# A minibinder against the ribonuclease P protein

The target is the ribonuclease P protein component from Alphaproteobacteria.

Target sequence: MSQPPRLKRRAEFLAVAGKGAKAPMPGLVLQFMPRGDDAPFRVGFTVTKKVGNAVVRNRTKRRLREAVRLALDPDLERGFDIVVIGRDKTAARPFTDLMEDVRKALARARRNAATAARPTAAEAAEPHIQSPDQAEAPSPAQALRP

Starting binder: QEEYETIFDYFTKEEIAEAKKILAELEKELGIDFKKYEDEYLYVVLSGLSHPDSSLEYYKENLKDFIEVFEKEAQQ

The structures here are modeled, so every effect on binding is a prediction rather than a measurement.

## The binder's helices

What does F66R do in the binder's third helix? The mutant ranks worse, and the parent stays. Phe66 lies against target Lys22, Pro24 and Val29, whereas with arginine the binder cannot be placed reliably. A positive charge probably suits neither this largely nonpolar patch nor the nearby lysine.

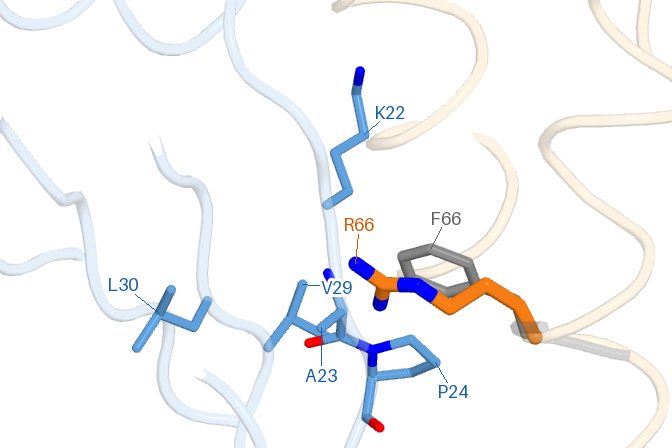
F66R overlaid on the parent's pose near target Lys22, Pro24 and Val29, with the old side chain gray, the new one orange and target residues blue. Here and below, any dashes link polar atoms that lie close in one sampled model; the discussion ignores those that don't recur across predictions.

How does F66V fare at the same position? It too is predicted to impair binding and is set aside. Valine is nonpolar, yet the model again finds no dependable pose. Together, these mutants suggest that the patch needs a side chain that is both hydrophobic and large.

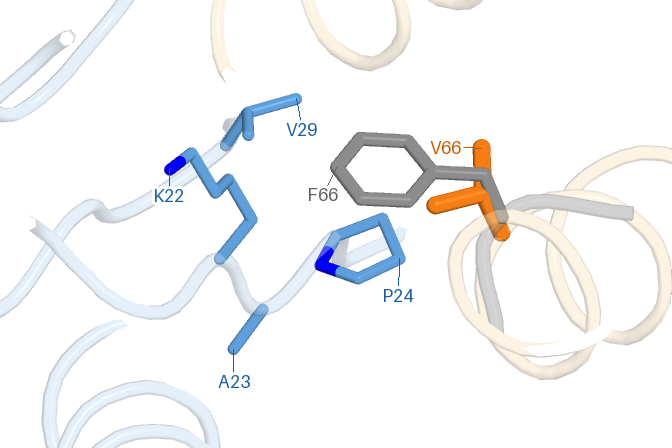
F66V beside target Lys22, Pro24 and Val29.

What follows from E38R in the second helix together with P52S in a loop? Computed binding is essentially unchanged, so the parent remains. Glutamate and arginine at 38 both merely graze target Lys50, and neither residue at 52 holds a lasting contact. Binder Tyr4 loses a hydrogen bond and Ser47 some packing, at no evident net cost.

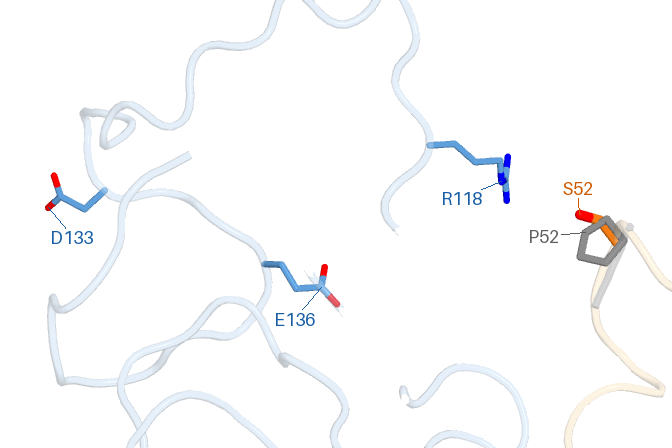
P52S with target Arg118, Asp133 and Glu136.

## The N-terminal loop and the third helix

What is the effect of Y10L in the binder's N-terminal loop? It is expected to enhance affinity, and this mutant becomes the parent. Tyr10 rests on target Phe13, Leu14 and Thr46. Leucine retains the Phe13 contact and the backbone hydrogen bond to target Arg10, while binder Tyr4 gains a backbone hydrogen bond to target Thr46. The smaller side chain may let the loop settle more comfortably.

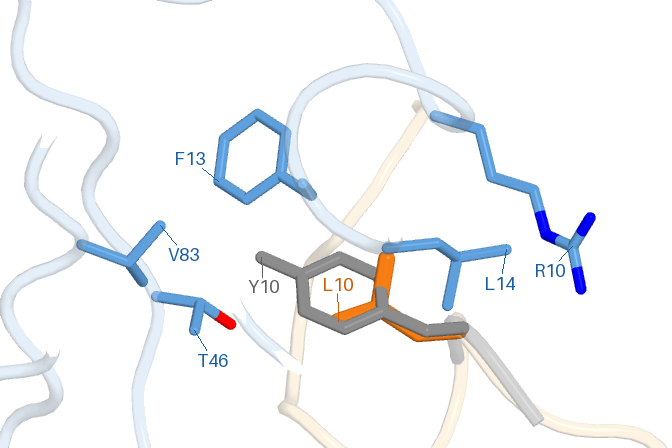
Y10L among target Arg10, Phe13, Leu14 and Thr46.

How do D65K and V69L act together in the third helix? Computed binding goes down sharply, and neither is kept. Both original residues touch target Pro24, and Asp65 hydrogen-bonds to target Asn112, but the mutant has no trustworthy pose. Lysine could be repelled by this basic target, or leucine could crowd the proline; the pair cannot tell us which matters.

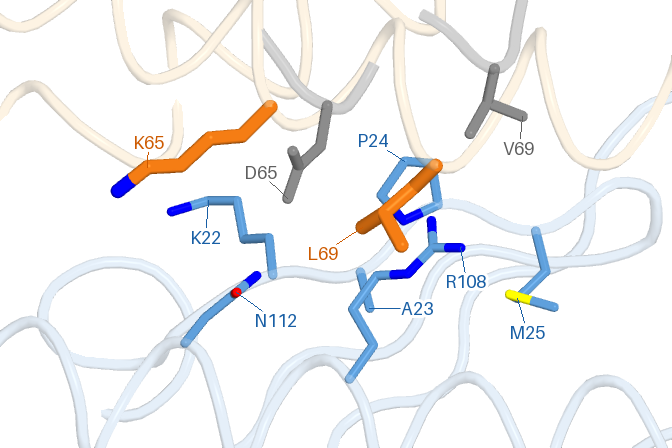
D65K and V69L overlaid on the parent's pose near target Pro24, Arg108 and Asn112.

What happens with D9W in the loop? The predicted effect is strongly negative, so Asp9 stays. The aspartate only brushes target Arg10, yet tryptophan leaves the binding mode uncertain. So light a contact hardly explains the result, though lost charge attraction or a distorted loop might.

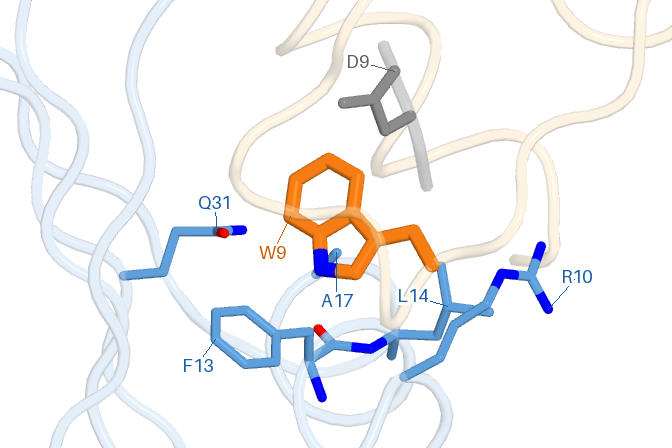
D9W overlaid on the parent's pose near target Arg10, Phe13 and Leu14.

What about Y59L in the third helix? This mutant ranks worse and is dropped. Neither side chain steadily touches the target, but other contacts rearrange. Binder Asp65 lets go of target Pro24 and Asn112, and binder Glu73 trades its salt bridge with target Arg87 for one with Arg108. The change may alter how the helix is presented.

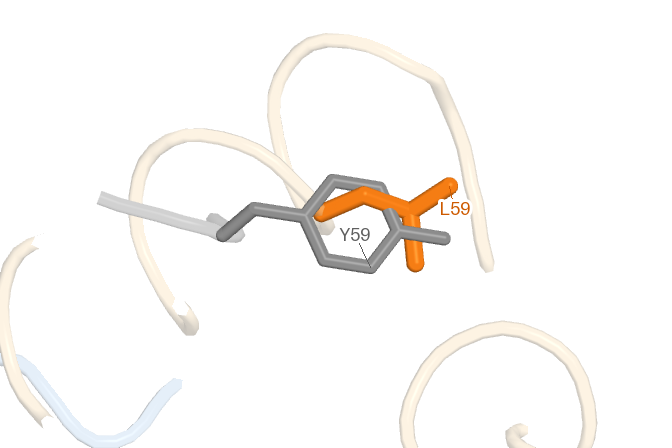
Y59L, with no target residue close enough to draw.

How does E3Y, near the binder's N terminus, compare? The predicted effect is neutral, and the parent is retained. Glu3 has no persistent partner, while tyrosine reaches target Lys8. An added contact at the edge of the interface need not bring a predicted gain.

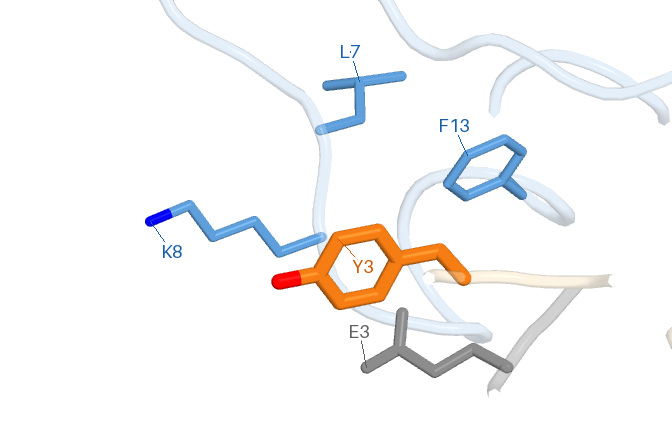
E3Y near target Leu7, Lys8 and Phe13.

What comes of making Y4D and T6N together in the loop? Computed binding goes up substantially, and both changes enter the parent. Tyr4 lies on target Arg10 and Phe13 and hydrogen-bonds to Arg10, Thr46 and Lys61, whereas Asp4 makes no steady contact. Asn6 keeps threonine's contact with target Val47 but exchanges Thr48 for Lys49, and the pose shifts. Extra negative charge or a better loop shape could be responsible, but neither change can be credited alone.

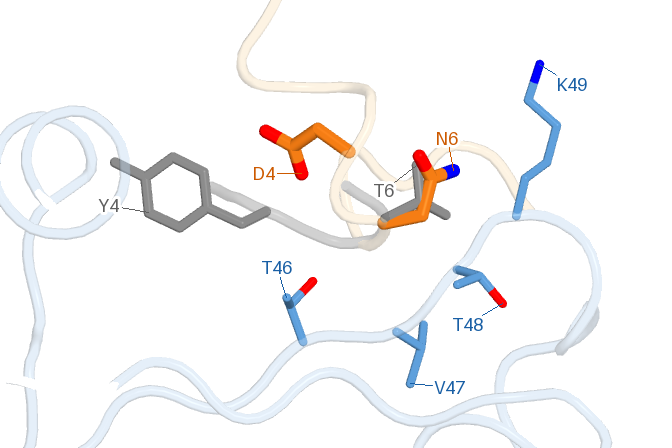
Y4D and T6N near target Thr46 to Lys49, with the old binder overlaid on the new pose.

What does Y59L do in this parent? Here it is predicted to improve binding and is carried forward. Position 59 still has no steady target partner, but the pose moves again, suggesting an indirect effect. The same change has opposite predicted effects before and after Y4D and T6N, so its value depends on the rest of the binder.

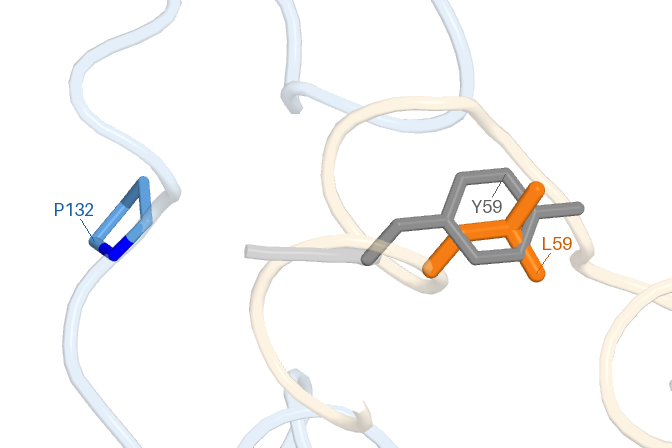
Y59L with target Pro132.

## The loop and the helical body

How does the binder respond to N6D in the loop with E40D in the second helix? The mutant ranks far worse and is discarded. Asp6 contacts target Thr48 and Lys49 in place of Val47 and Lys49. Glu40 forms a salt bridge with target Arg87, which the shorter Asp40 scarcely reaches, and binder Lys36 loses its backbone hydrogen bond to target Lys50. Either change could contribute, but added negative charge is evidently no guarantee.

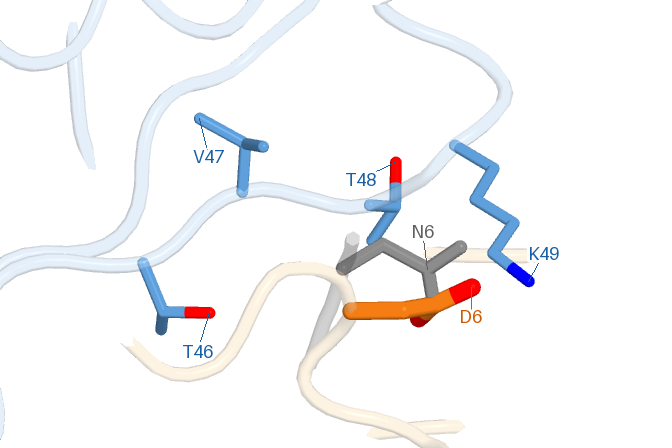
N6D beside target Thr46, Val47, Thr48 and Lys49.

What does N6Y do alone? It is expected to reduce affinity greatly, so Asn6 stays. Asparagine sits against target Val47 and Lys49, while the tyrosine mutant yields no convincing pose. The ring may be too bulky where the loop runs close to the target's strand.

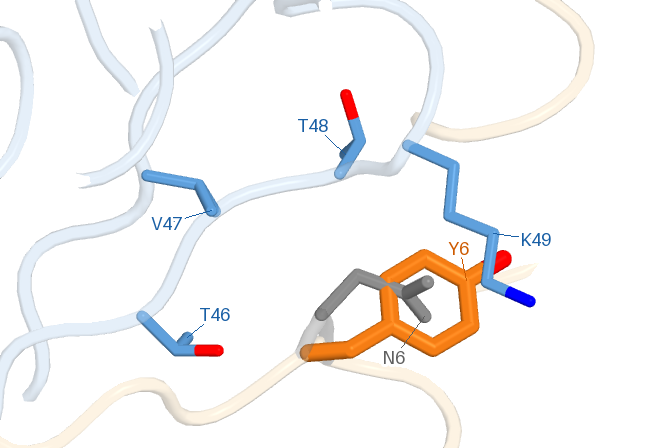
N6Y beside target Thr46, Val47, Thr48 and Lys49.

What is the outcome of Y58E in the third helix? Computed binding falls steeply, and the parent stands. Neither residue keeps a contact with the target, and the loss of binder Leu10's packing against target Arg10 seems too little to explain the drop. Tyr58 may support the binder's own fold.

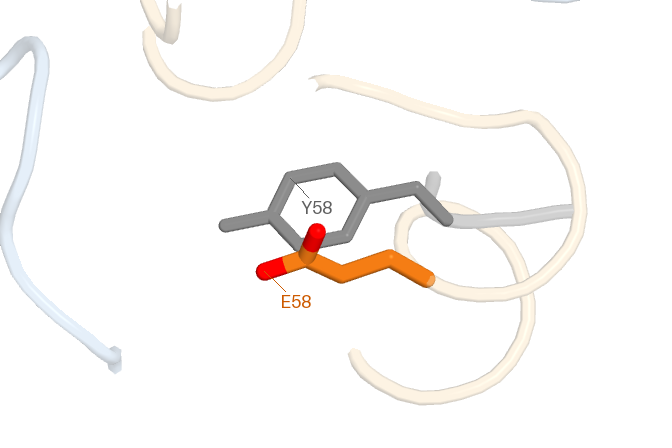
Y58E, with the old binder overlaid on the new pose and no target residue close enough to draw.

How does E38K fare in the second helix? Its predicted effect is negative, and Glu38 is kept. Both side chains make only glancing contact with target Lys50, so contacts offer no explanation. Charge repulsion is possible but uncertain, since arginine here was tolerated alongside P52S in an earlier parent.

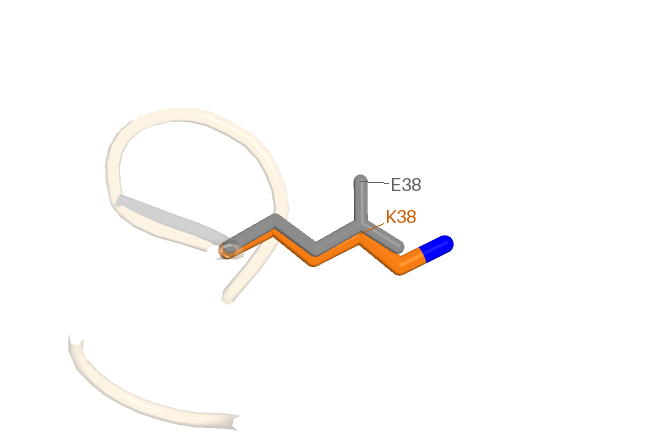
E38K, with no target residue close enough to draw.

What happens when L10Y returns tyrosine to the loop? The mutant ranks far worse, so leucine remains. Tyrosine touches the same target residues, Arg10, Phe13 and Leu14, and adds a backbone hydrogen bond to Arg10. Binder Ile7 gains packing on target Thr48 and Ile85 but loses its backbone hydrogen bond to Thr46. Both comparisons at position 10 favor leucine, perhaps because it lets the loop lie better along that strand.

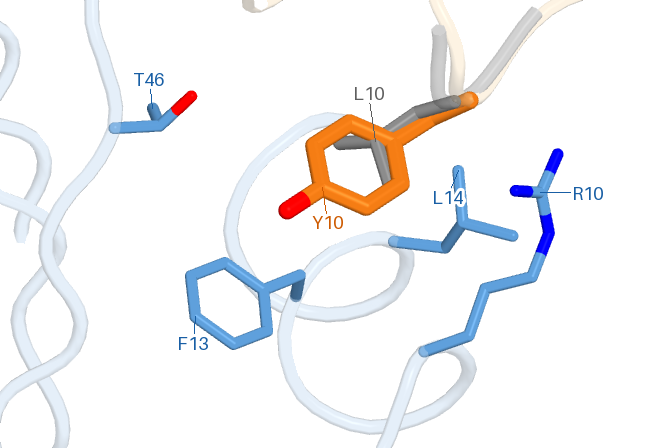
L10Y among target Arg10, Phe13, Leu14 and Thr46.

## The acidic face of the helices

What does E40M do in the second helix? It is predicted to impair binding and is not adopted. Methionine gives up the salt bridge to target Arg87 and settles against Val29 and Thr48, while binder Asn6, Ile7 and Leu10 each lose a target contact. The bridge seems worth keeping despite the like charge of nearby target Asp88, a reading that also fits the mutant carrying E40D.

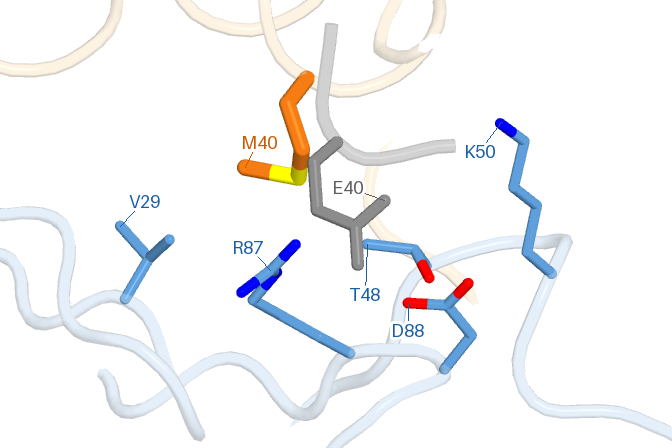
E40M among target Val29, Thr48, Arg87 and Asp88.

And N6S, in the neighboring loop? Computed binding goes down a long way, leaving the parent in place. Serine only skims target Thr46 to Lys49, where asparagine fits against Val47 and Lys49. New packing by binder Ile7 and Phe8 apparently does not compensate. With tyrosine also disfavored, position 6 seems to need an intermediate size.

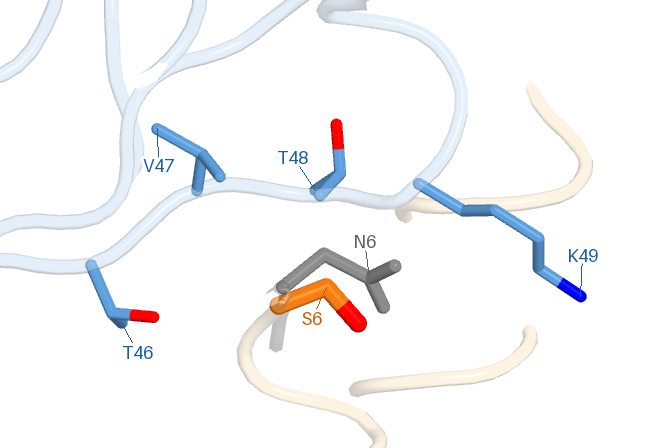
N6S beside target Thr46, Val47, Thr48 and Lys49.

What results from E2M at the N terminus with D39Q in the second helix? The pair is expected to reduce affinity and is left behind. Met2 reaches target Phe13, where Glu2 has no steady partner. Gln39 preserves aspartate's packing on target Thr48, Lys49 and Lys50 and its hydrogen bonds to the backbone of both lysines. These contacts do not explain the decline; lost negative charge might, but the changes are not separated.

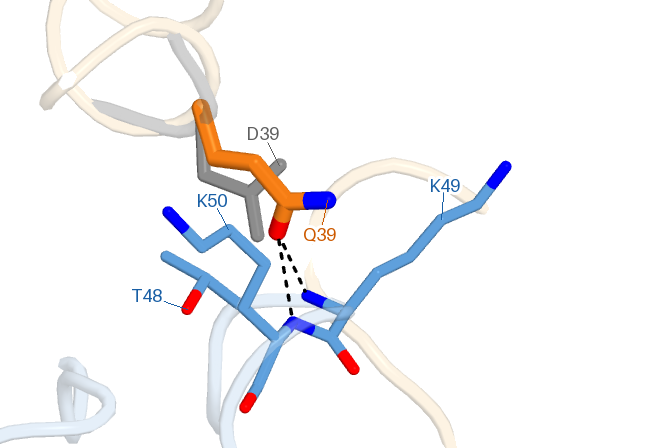
D39Q beside target Thr48, Lys49 and Lys50.

How does E73Y fare in the third helix? It is predicted to impair binding severely, and Glu73 stays. The glutamate forms salt bridges with target Arg87 and Lys89, and with tyrosine the model cannot settle on a reliable pose. An uncharged ring presumably cannot replace that attraction.

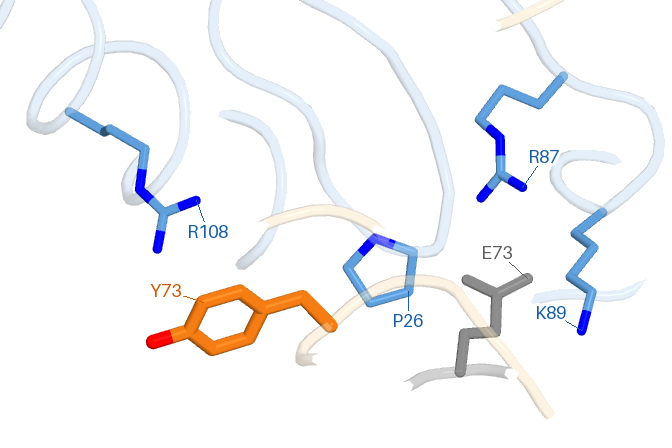
E73Y overlaid on the parent's pose near target Arg87 and Lys89.

## What the predictions favor on this target

The best design carries Y4D, T6N, Y10L and Y59L, and ranks far better than the start. Its interface is modeled with confidence, and in this pose binder Asp4 forms a salt bridge with target Arg10.

Final binder: QEEDENIFDLFTKEEIAEAKKILAELEKELGIDFKKYEDEYLYVVLSGLSHPDSSLEYLKENLKDFIEVFEKEAQQ

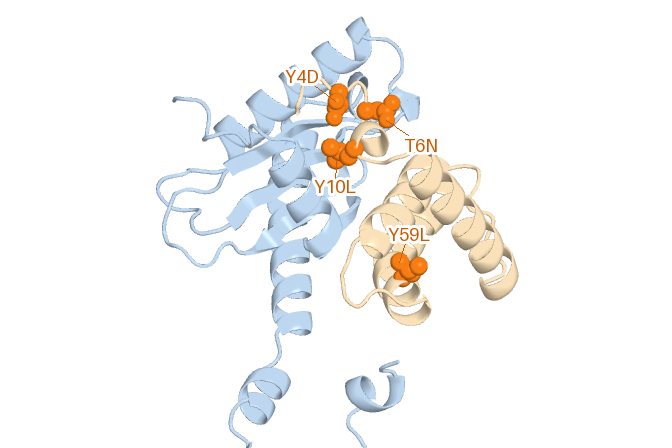
The final complex, with the target pale blue, the binder pale orange and the changed side chains as orange spheres.

In the binder's loop, the predictions favor a medium-sized asparagine at 6, against target Val47 and Lys49, and leucine over tyrosine at 10, against target Phe13 and Leu14. Between them, binder Ile7 hydrogen-bonds through its backbone to the target's strand at Thr46 and Val47.

In the helices, they favor a large hydrophobic Phe66 on target Pro24 and Val29, with binder Val69 and Phe70 also covering the proline. Glutamates at 40 and 73 suit target Arg87, with Glu73 also reaching Lys89. Binder Asp39, Tyr43 and Asp65 supply hydrogen bonds to the target's Lys49 and Lys50 backbone, Gln31 and Asn112 respectively, though none is tested alone.

The predictions argue against bulky rings at binder positions 6, 9 and 10, serine at 6, a small or charged residue at 66, and removing the acids that pair with target Arg87. Positions off the interface also need care: tyrosine is favored over glutamate at 58, and leucine at 59 is favored only with the remodeled loop.